The surface that the binder covered on this target, a GIY-YIG domain-containing protein, took in one side of a helix, a neighbouring strand and its loop, and residues from both ends of the chain. Hydrophobic side chains lay there among charged and polar ones. The binder was an 80-residue minibinder that met this surface with its second and third helices.

Target sequence: MKGTYVILLECLKNCKLSIGSLGEVSFKKGYYAYVGSAMNNLEKRLKRHLLKDKKVFWHIDYLTTSGNFIIRRIFIKISNRKEEDKVAGILEKEFSYIIRFGSSDSKNRSHLFIIKKVDNLIKILKNLGFMELDMKSFAAAEE

Starting binder sequence: NKKKDKKYKKKGKKVVRKGGLKGFKKEIKKSKRKMRLFERLAKKAKNKEDREIYLKLAVKALQRYMKYMIQYRLYQDYLQ

Predicted complex (target, then binder):
């Protein structure tokens, strides 16, 4: 399956994390949205993000393996088109962001956004054709 | 082996016979096949309504796939 995804993460407490080539990044308690895509195996990619025991490869892996970030909601758009950069460009205009997070090969300033009002994010994603995964069906096994 | 059986009962966890490793693999294969089917039907759909129906079915299959993939991983970790 191919598509673009947005992962809503909760930072449980203020922290500083070393994020690979970005160096030290400060995070405040609150919500963050990560934009990604999988043009090979969306279902395997999403499963990998939900598992905490993994070798760090992407910037988001530093968050999901830290013990301080919880995946709360997942939104997906099933499509043969890679829309990651388009979605990140739209969110960049609406939200503050962590500079160069997940965007080393992109024109965008970031793929990780600071979300003060989750309802605003959801409205944008619904207008872009995203569907939300029902996390209750499998979220308890992850937490 | 007898030690493996005692260890399992002593931990107080139930092995779901239908959900053992073979059962998880079967459900994973089934849900992945449904994801591929509904994704293909959505691409072939002649109107927006049918495409949206097939995309919703594909998402439902994806959720089942992820459920069983996560449970499969946890069950493997339990057996180690």
């Amino acid at each position: 399956m191919k598509g673009t995804y947005v992962i809503l993460l909760e930072c449980l407490k203020n922290c500083k994390l070393s994020i690979g080539s970005l160096g030290e990044v400060s995070f405040k308690k609150g919500y963050y949205a990560y934009v990604g895509s999988a043009m090979n195996n969306l279902e395997k990619r999403l499963k990998r993000h939900l598992l905490k025991d993994k070798k760090v490869f992407w910037h988001i892996d530093y968050l999901t393996t830290s013990g301080n970030f919880i995946i709360r909601r997942i939104f997906i758009k099933i499509s043969n088109r890679k829309e990651e950069d388009k979605v990140a460009g739209i969110l960049e205009k609406e939200f503050s962001y962590i500079i160069r997070f997940g965007s080393s090969d992109s024109k965008n300033r970031s793929h990780l956004f600071i979300i003060k009002k989750v309802d605003n994010l959801i409205k944008i994603l619904k207008n872009l054709g995203f569907m939300e995964l029902d996390m209750k069906s499998f979220a308890a096994a992850e937490e | 082996n007898k030690k493996k059986d005692k260890k399992y009962k002593k931990k107080g966890k139930k092995v779901v016979r239908k959900g053992g490793l073979k059962g998880f693999k079967k459900e994973i294969k089934k849900s992945k096949r449904k994801m591929r089917l509904f994704e293909r039907l959505a691409k072939k759909a002649k109107n927006k309504e049918d495409r949206e129906i097939y995309l919703k079915l594909a998402v439902k299959a994806l959720q089942r796939y992820m459920k069983y993939m996560i449970q499969y991983r946890l069950y493997q970790d339990y057996l180690q």

Every structure and binding outcome here came from prediction, and nothing was measured. All mutations were in the binder, and each mutant was built on and compared with the incumbent, the best design up to that point.

When the binder took on Glu39→Tyr, Leu55→Ile and Leu62→Arg, the predicted result was a large loss of binding. Glu39 had rested on target Met1 and hydrogen-bonded to the backbone of target Lys2, while Leu55 and Leu62 had met target Ile78 and Glu43, respectively. The mutant could not be placed reliably. Putting a charge in place of Leu62 may have been costly, but the mutations could not be separated.

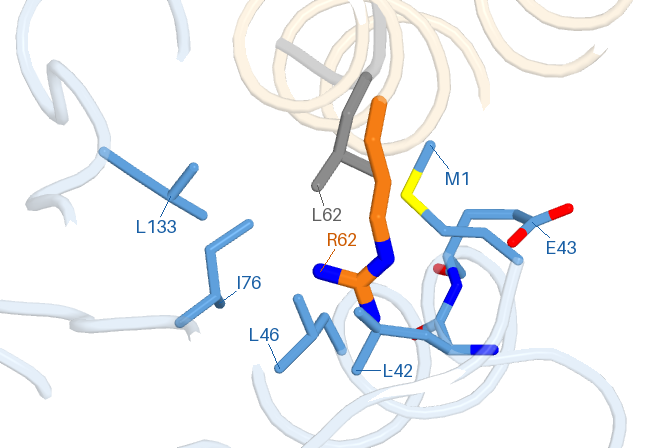
Leu62→Arg overlaid on the earlier pose near target Met1, Glu43 and Ile76, with the old side chain gray, the new one orange and target residues blue. In every panel, a dashed line is a polar contact in that particular model; the discussion ignores those that don't recur across predictions.

Next came Lys32→Tyr, Met66→Tyr and Lys67→Ser. Modelled binding was greatly diminished, and no dependable pose emerged. Both lysines had only grazed the target, whereas Met66 had nestled against target Leu46, Leu50 and Phe138. A rigid ring with a polar tip may have fitted that hydrophobic patch badly, though the tyrosine was not tested alone.

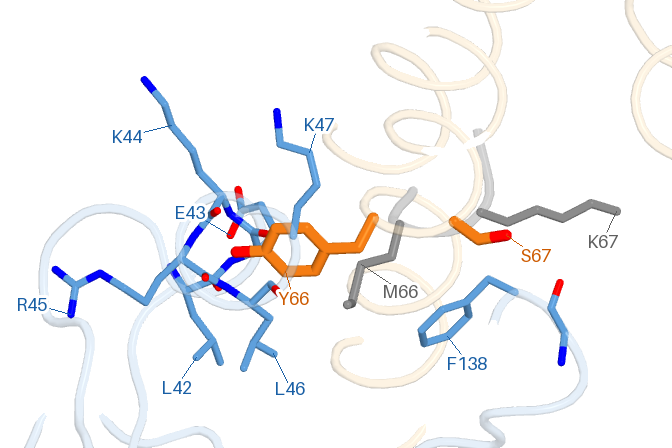
Met66→Tyr and Lys67→Ser overlaid on the earlier pose, near target Leu46, Ser137 and Phe138.

The thing to know about Lys43→Phe was that it strengthened the predicted interaction. The lysine had hydrogen-bonded to target Asn80. The phenylalanine instead lay across target Ile78, Ser79 and Asn80, and binder Leu62 gained contact with target Met1. Covering the end of the strand with a ring was apparently worth more than an exposed hydrogen bond. This mutant became the incumbent.

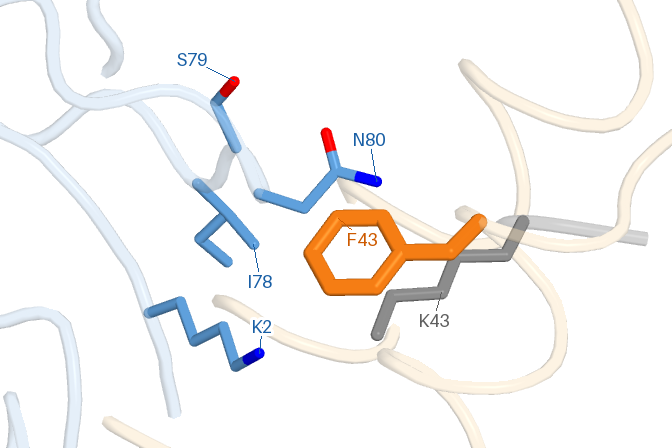
Lys43→Phe beside target Ile78, Ser79 and Asn80.

With Glu39→Met and Leu62→Arg, the expected result was a steep loss of binding. No trustworthy pose was found. Methionine could not offer the glutamate's hydrogen bond to the target backbone, and arginine brought a charge where leucine had touched target Met1, Glu43 and Leu133. Either could have been responsible, and the nearby acid evidently did not rescue the pair.

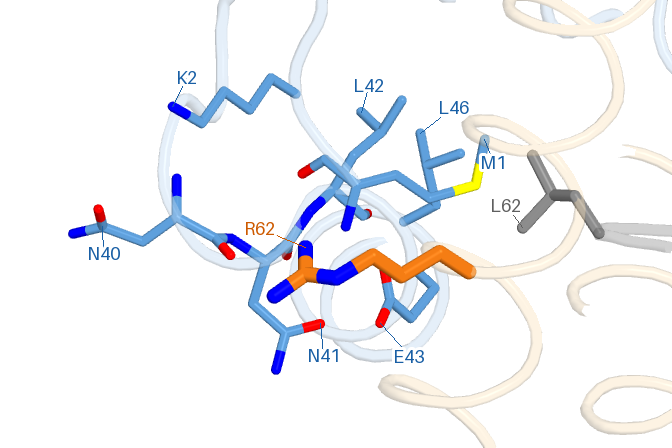
Leu62→Arg overlaid on the earlier pose, near target Met1, Glu43 and Leu46.

Glu39→Arg was examined on its own, and computed binding fell sharply. The arginine still touched target Met1, but gave up the bond to the Lys2 backbone and reached over to target Ile78 and Asn80, hydrogen-bonding to the latter. Binder Phe43 lost its hold on target Ile78, Ser79 and Asn80. The long side chain seemed to have competed for the ring's surface.

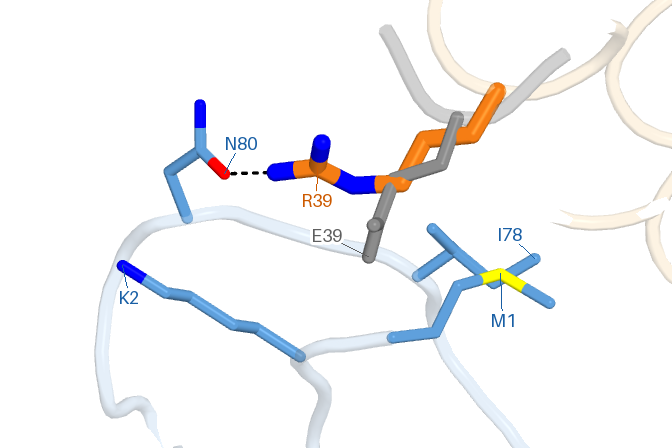
Glu39→Arg among target Met1, Lys2, Ile78 and Asn80.

What mattered about Lys32→Pro was that it weakened the modelled interaction. The lysine had only brushed target Glu43, and the proline made no lasting contact, although binder Tyr8 gained packing and a backbone hydrogen bond at target Ala141. Those contacts hardly explained the loss. Proline lacks a backbone NH and may have disturbed the second helix.

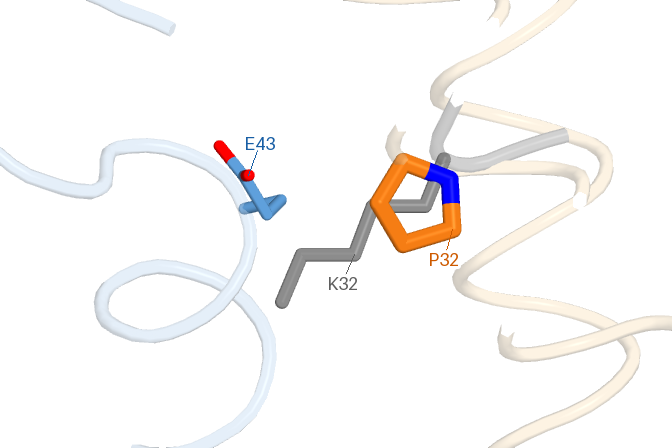
Lys32→Pro near target Glu43.

Giving the binder Met35→Glu and Arg73→Gln brought a predicted loss of binding. Glu35 still lay against target Met1 and Glu43, but now set one negative charge beside another. Position 73 only skimmed the target before and after. Binder Lys32 gained a salt bridge to target Glu43, yet binder Glu39 lost its backbone bond and Phe43 slipped off target Ile78. Repulsion was a plausible cause, though unproven.

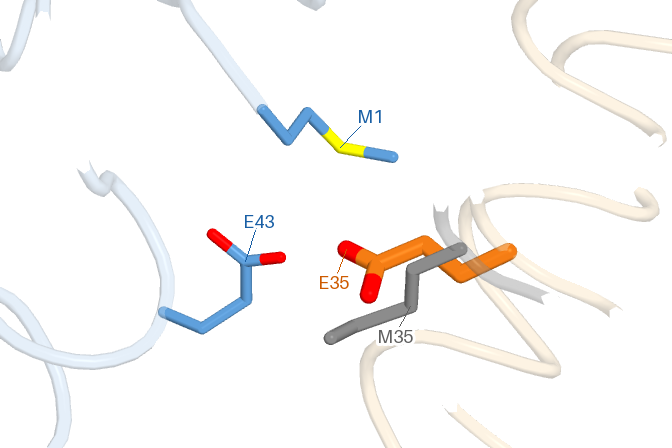
Met35→Glu beside target Met1 and Glu43.

Met66→Leu and Lys67→Thr were examined together, and predicted binding was enhanced. Leu66 kept the methionine's contacts with target Leu46 and Phe138 and added target Lys47. Where Lys67 had leaned on target Phe138, Thr67 hydrogen-bonded to target Ser137. Binder Gln63 also bonded to that serine while leaving target Leu133, and binder Ile70 reached target Leu50. A compact hydrophobe beside a short hydrogen-bonding residue seemed to suit this area, and both were carried forward.

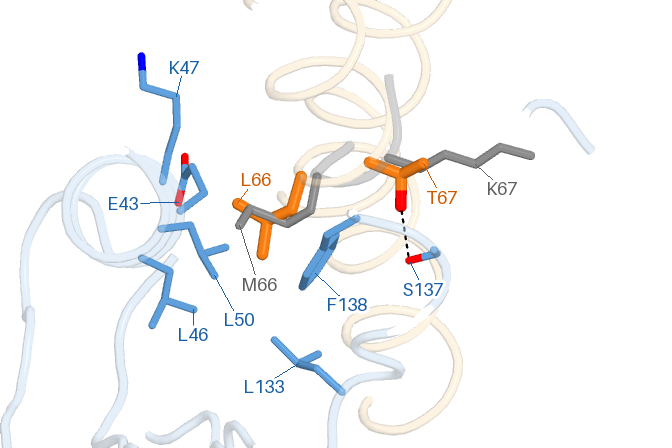
Met66→Leu and Lys67→Thr facing target Leu46, Lys47, Ser137 and Phe138.

The point about Leu66→Trp was that it greatly weakened the computed interaction. The tryptophan kept target Leu46 and Phe138, left Lys47, reached Ile74 and Leu133, and hydrogen-bonded to the target's Glu43 backbone. However, binder Gln63 and Thr67 both lost their bonds to target Ser137, and binder Lys56 came off target Met131. The bulky ring probably bought its own contacts at the expense of its neighbours'.

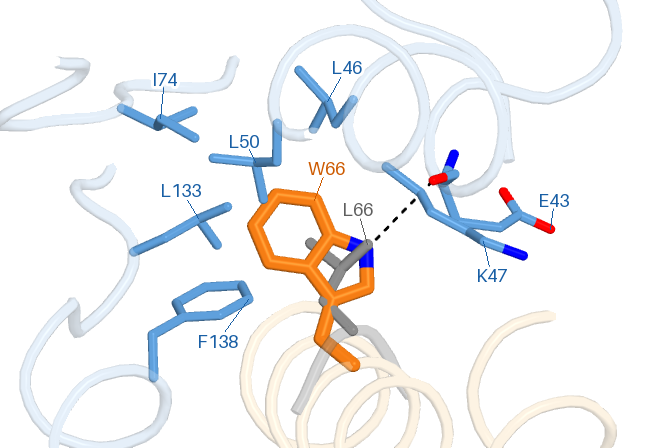
Leu66→Trp among target Glu43, Leu46, Ile74, Leu133 and Phe138.

When the binder took on Gly19→Glu, Ala58→Gly and Tyr78→Ile, the prediction showed essentially no change in binding. Positions 19 and 78 had no persistent target contact in either form, and position 58 stayed at the fringe of target Met1 and Ile78. Little had changed at the interface, and the incumbent stayed.

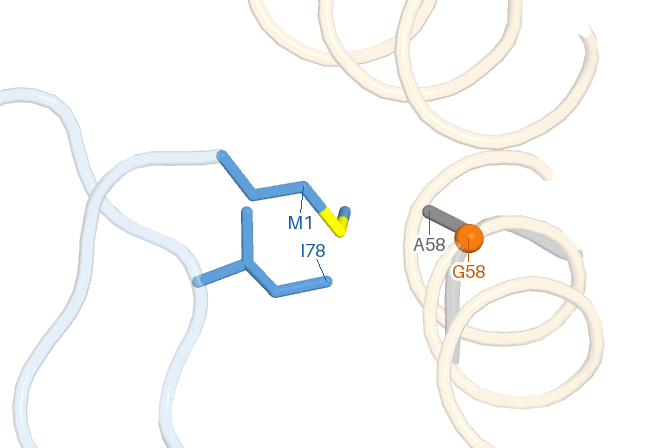
Ala58→Gly near target Met1 and Ile78.

The next mutant combined Glu39→Ala, Leu62→Ala and Gln63→Ile. Expected binding was severely diminished, with no credible pose. The alanines removed the group that bonded to target Lys2 and most of the side chain that covered target Met1 and Glu43. Isoleucine could not replace the glutamine's hydrogen bonds to target Ser137 and the Asp134 backbone. How the cost divided among them was unknown.

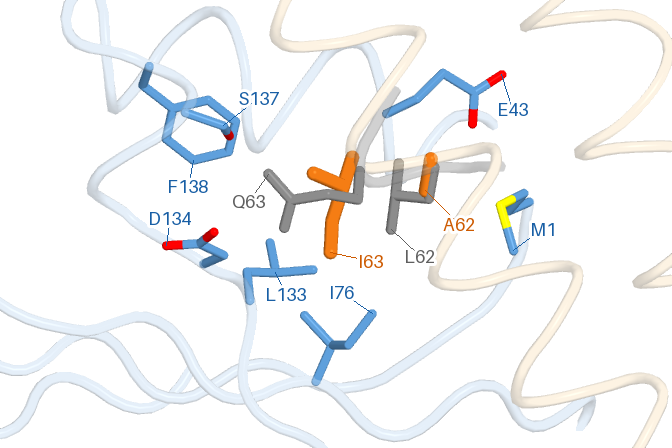
Gln63→Ile and Leu62→Ala overlaid on the earlier pose, near target Met1, Glu43, Asp134 and Ser137.

The thing to know about Leu66→Gln was that it drastically weakened the predicted interaction. Leucine had sat against target Leu46, Lys47 and Phe138, but with glutamine the complex could not be modelled with confidence. The two are similar in size, so the likely trouble was burying a polar amide against hydrophobic residues. Alongside the tryptophan result, this suggested that both size and polarity mattered here.

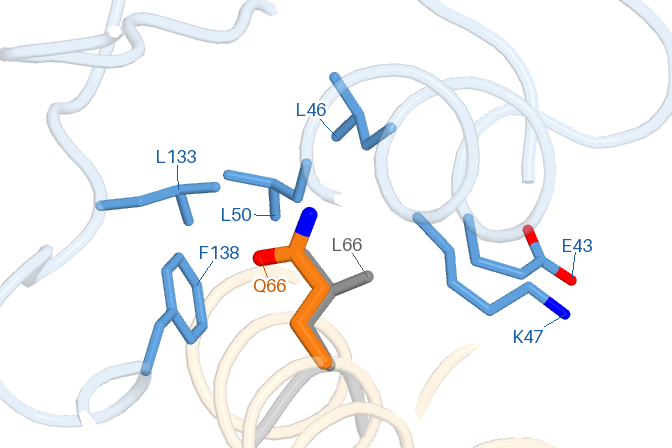
Leu66→Gln overlaid on the earlier pose, near target Leu46, Lys47 and Phe138.

With Lys7→Asp and Tyr65→Trp, the modelled result was about the same binding. Position 7 stayed clear of the target. Tyr65 had touched target Glu43, and the larger tryptophan extended to target Lys44 and Lys47, while binder Lys32 formed a salt bridge with target Glu43. The extra contacts brought no clear benefit, so neither mutation was kept.

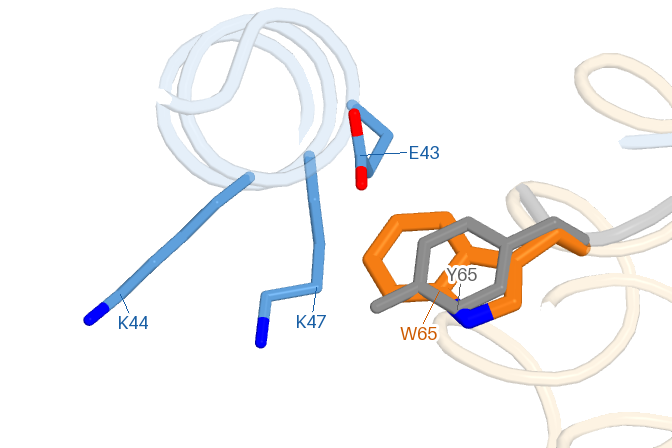
Tyr65→Trp against target Glu43, Lys44 and Lys47.

Lys18→Asn, Glu39→Tyr and Ala58→Lys were examined as a set. Computed binding dropped a long way, and the binder had no reliable placement. Lys18 had been away from the interface. Tyrosine again displaced the glutamate that bonded to target Lys2, and lysine put a long, charged chain where alanine had just reached target Met1 and Ile78. Lost bonding or crowding could have been the cause.

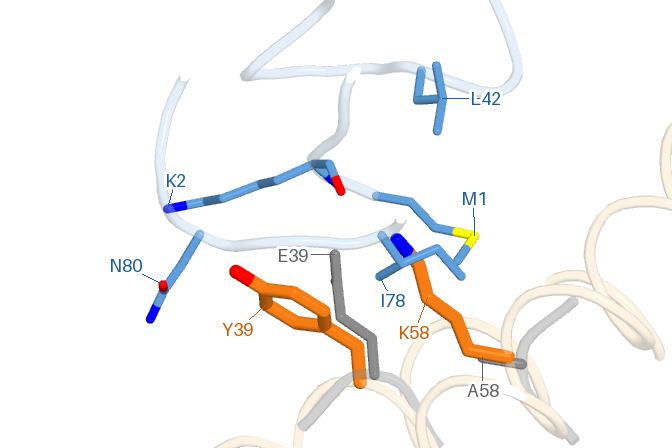
Glu39→Tyr and Ala58→Lys overlaid on the earlier pose, near target Met1, Lys2 and Ile78.

What mattered about Val15→Pro was that it left the predicted interaction more or less alone. The valine had brushed target Glu142, the proline brushed target Ala141, and binder Lys13 picked up Glu142. A peripheral loop presumably tolerated proline more easily than the helix at position 32 had. The incumbent was retained.

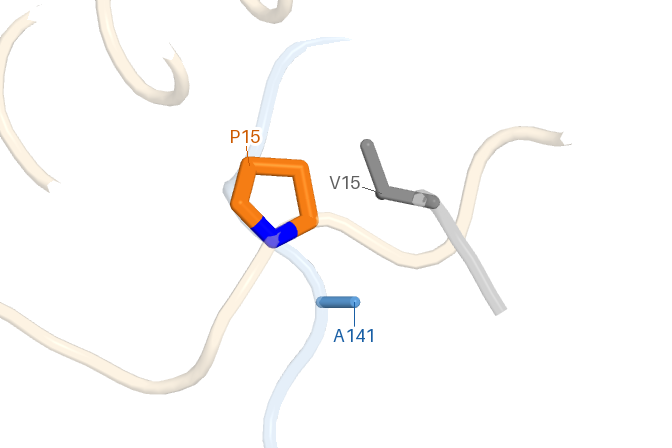
Val15→Pro near target Ala141, with the old binder overlaid on the new pose.

Giving the binder Tyr65→Trp, Met69→Ser and Leu74→Lys produced an improvement in predicted binding. Trp65 added target Lys47 to the tyrosine's contact with Glu43, and Ser69 touched that lysine as methionine had. Position 74 remained marginal, shifting from target Ala140 to Phe138 and Ala139. The salt bridge from binder Lys32 to target Glu43 returned. Both it and the tryptophan had appeared earlier without a gain, so the smaller serine or the more water-friendly lysine may have contributed. All three mutations entered the incumbent.

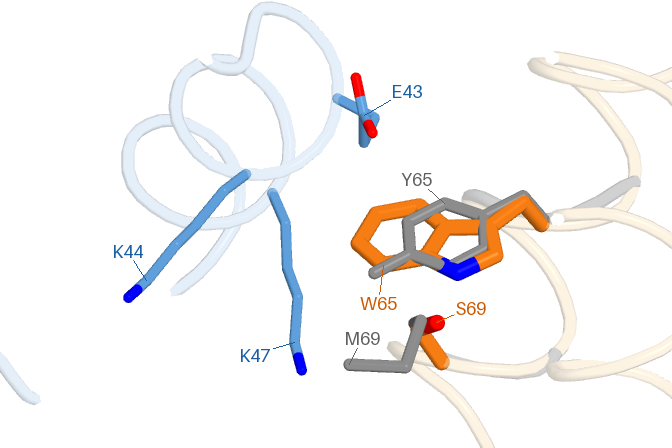
Tyr65→Trp and Met69→Ser near target Glu43, Lys44 and Lys47.

Lys56→Glu was then examined, and modelled binding was diminished. The lysine had rested on target Met131, probably through its hydrocarbon stem. The shorter, oppositely charged glutamate held no consistent contact, and the binder adopted a different pose, so the effect may have gone beyond that lost packing. Lys56 was kept.

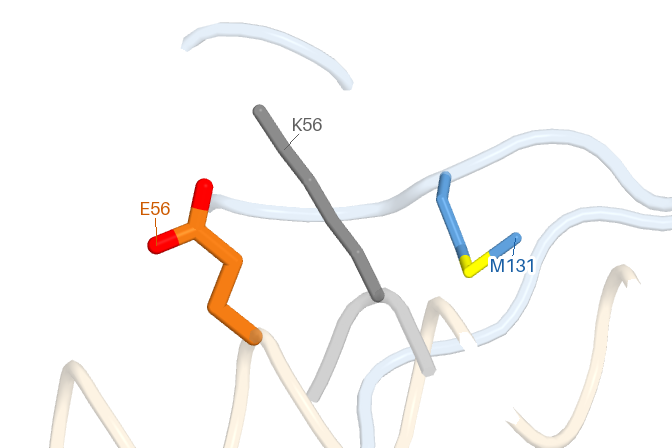
Lys56→Glu near target Met131.

The best design overall carried Lys43→Phe, Tyr65→Trp, Met66→Leu, Lys67→Thr, Met69→Ser and Leu74→Lys. It was predicted to bind far better than the starting design, with a confidently modelled interface.

Final binder sequence: NKKKDKKYKKKGKKVVRKGGLKGFKKEIKKSKRKMRLFERLAFKAKNKEDREIYLKLAVKALQRWLTYSIQYRKYQDYLQ

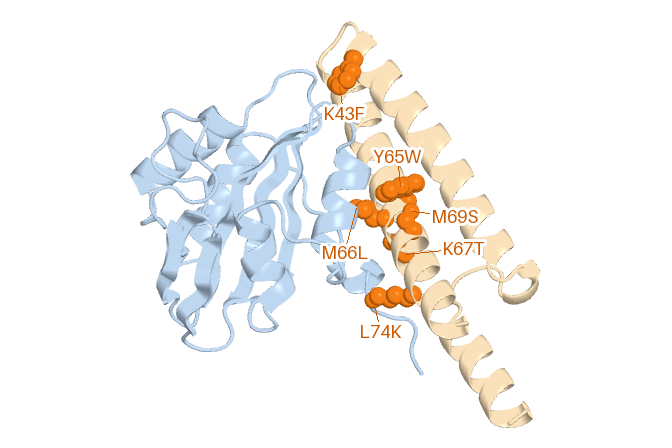
The final complex, with the target pale blue, the binder pale orange and side chains that differ from the start shown as orange spheres.

Along the binder's third helix, the predictions favored a medium-sized hydrophobe, leucine, at position 66 against target Leu46 and Phe138, with Ile70 beside it on target Leu50. Leu55, Val59 and Leu62 continued that nonpolar face across target Ile76, Ile78, Met131 and Met1, with Lys56 at its edge. Next to it they favored hydrogen-bonding side chains, Gln63 and Thr67, for target Ser137 and the Asp134 backbone. Trp65 and Ser69 by target Lys47 were favored as part of a group that included Lys74.

On the second helix, they favored an aromatic ring at position 43 over target Ile78 to Asn80, and glutamate at position 39 for the target's Lys2 backbone. Every mutant that replaced that glutamate did far worse in the models, although only arginine was tested alone. Met35 and Lys32 supplied nonpolar packing and a complementary charge at target Glu43.

The predictions argued against a bulky or polar residue at binder position 66, a long basic one at 39, proline at 32 and glutamate at 56. Less certainly, because other mutations came along, they also argued against an acid at 35, arginine or alanine at 62, and losing the amide at 63. Throughout, a new contact was a poor bargain when it cost neighbouring residues their own.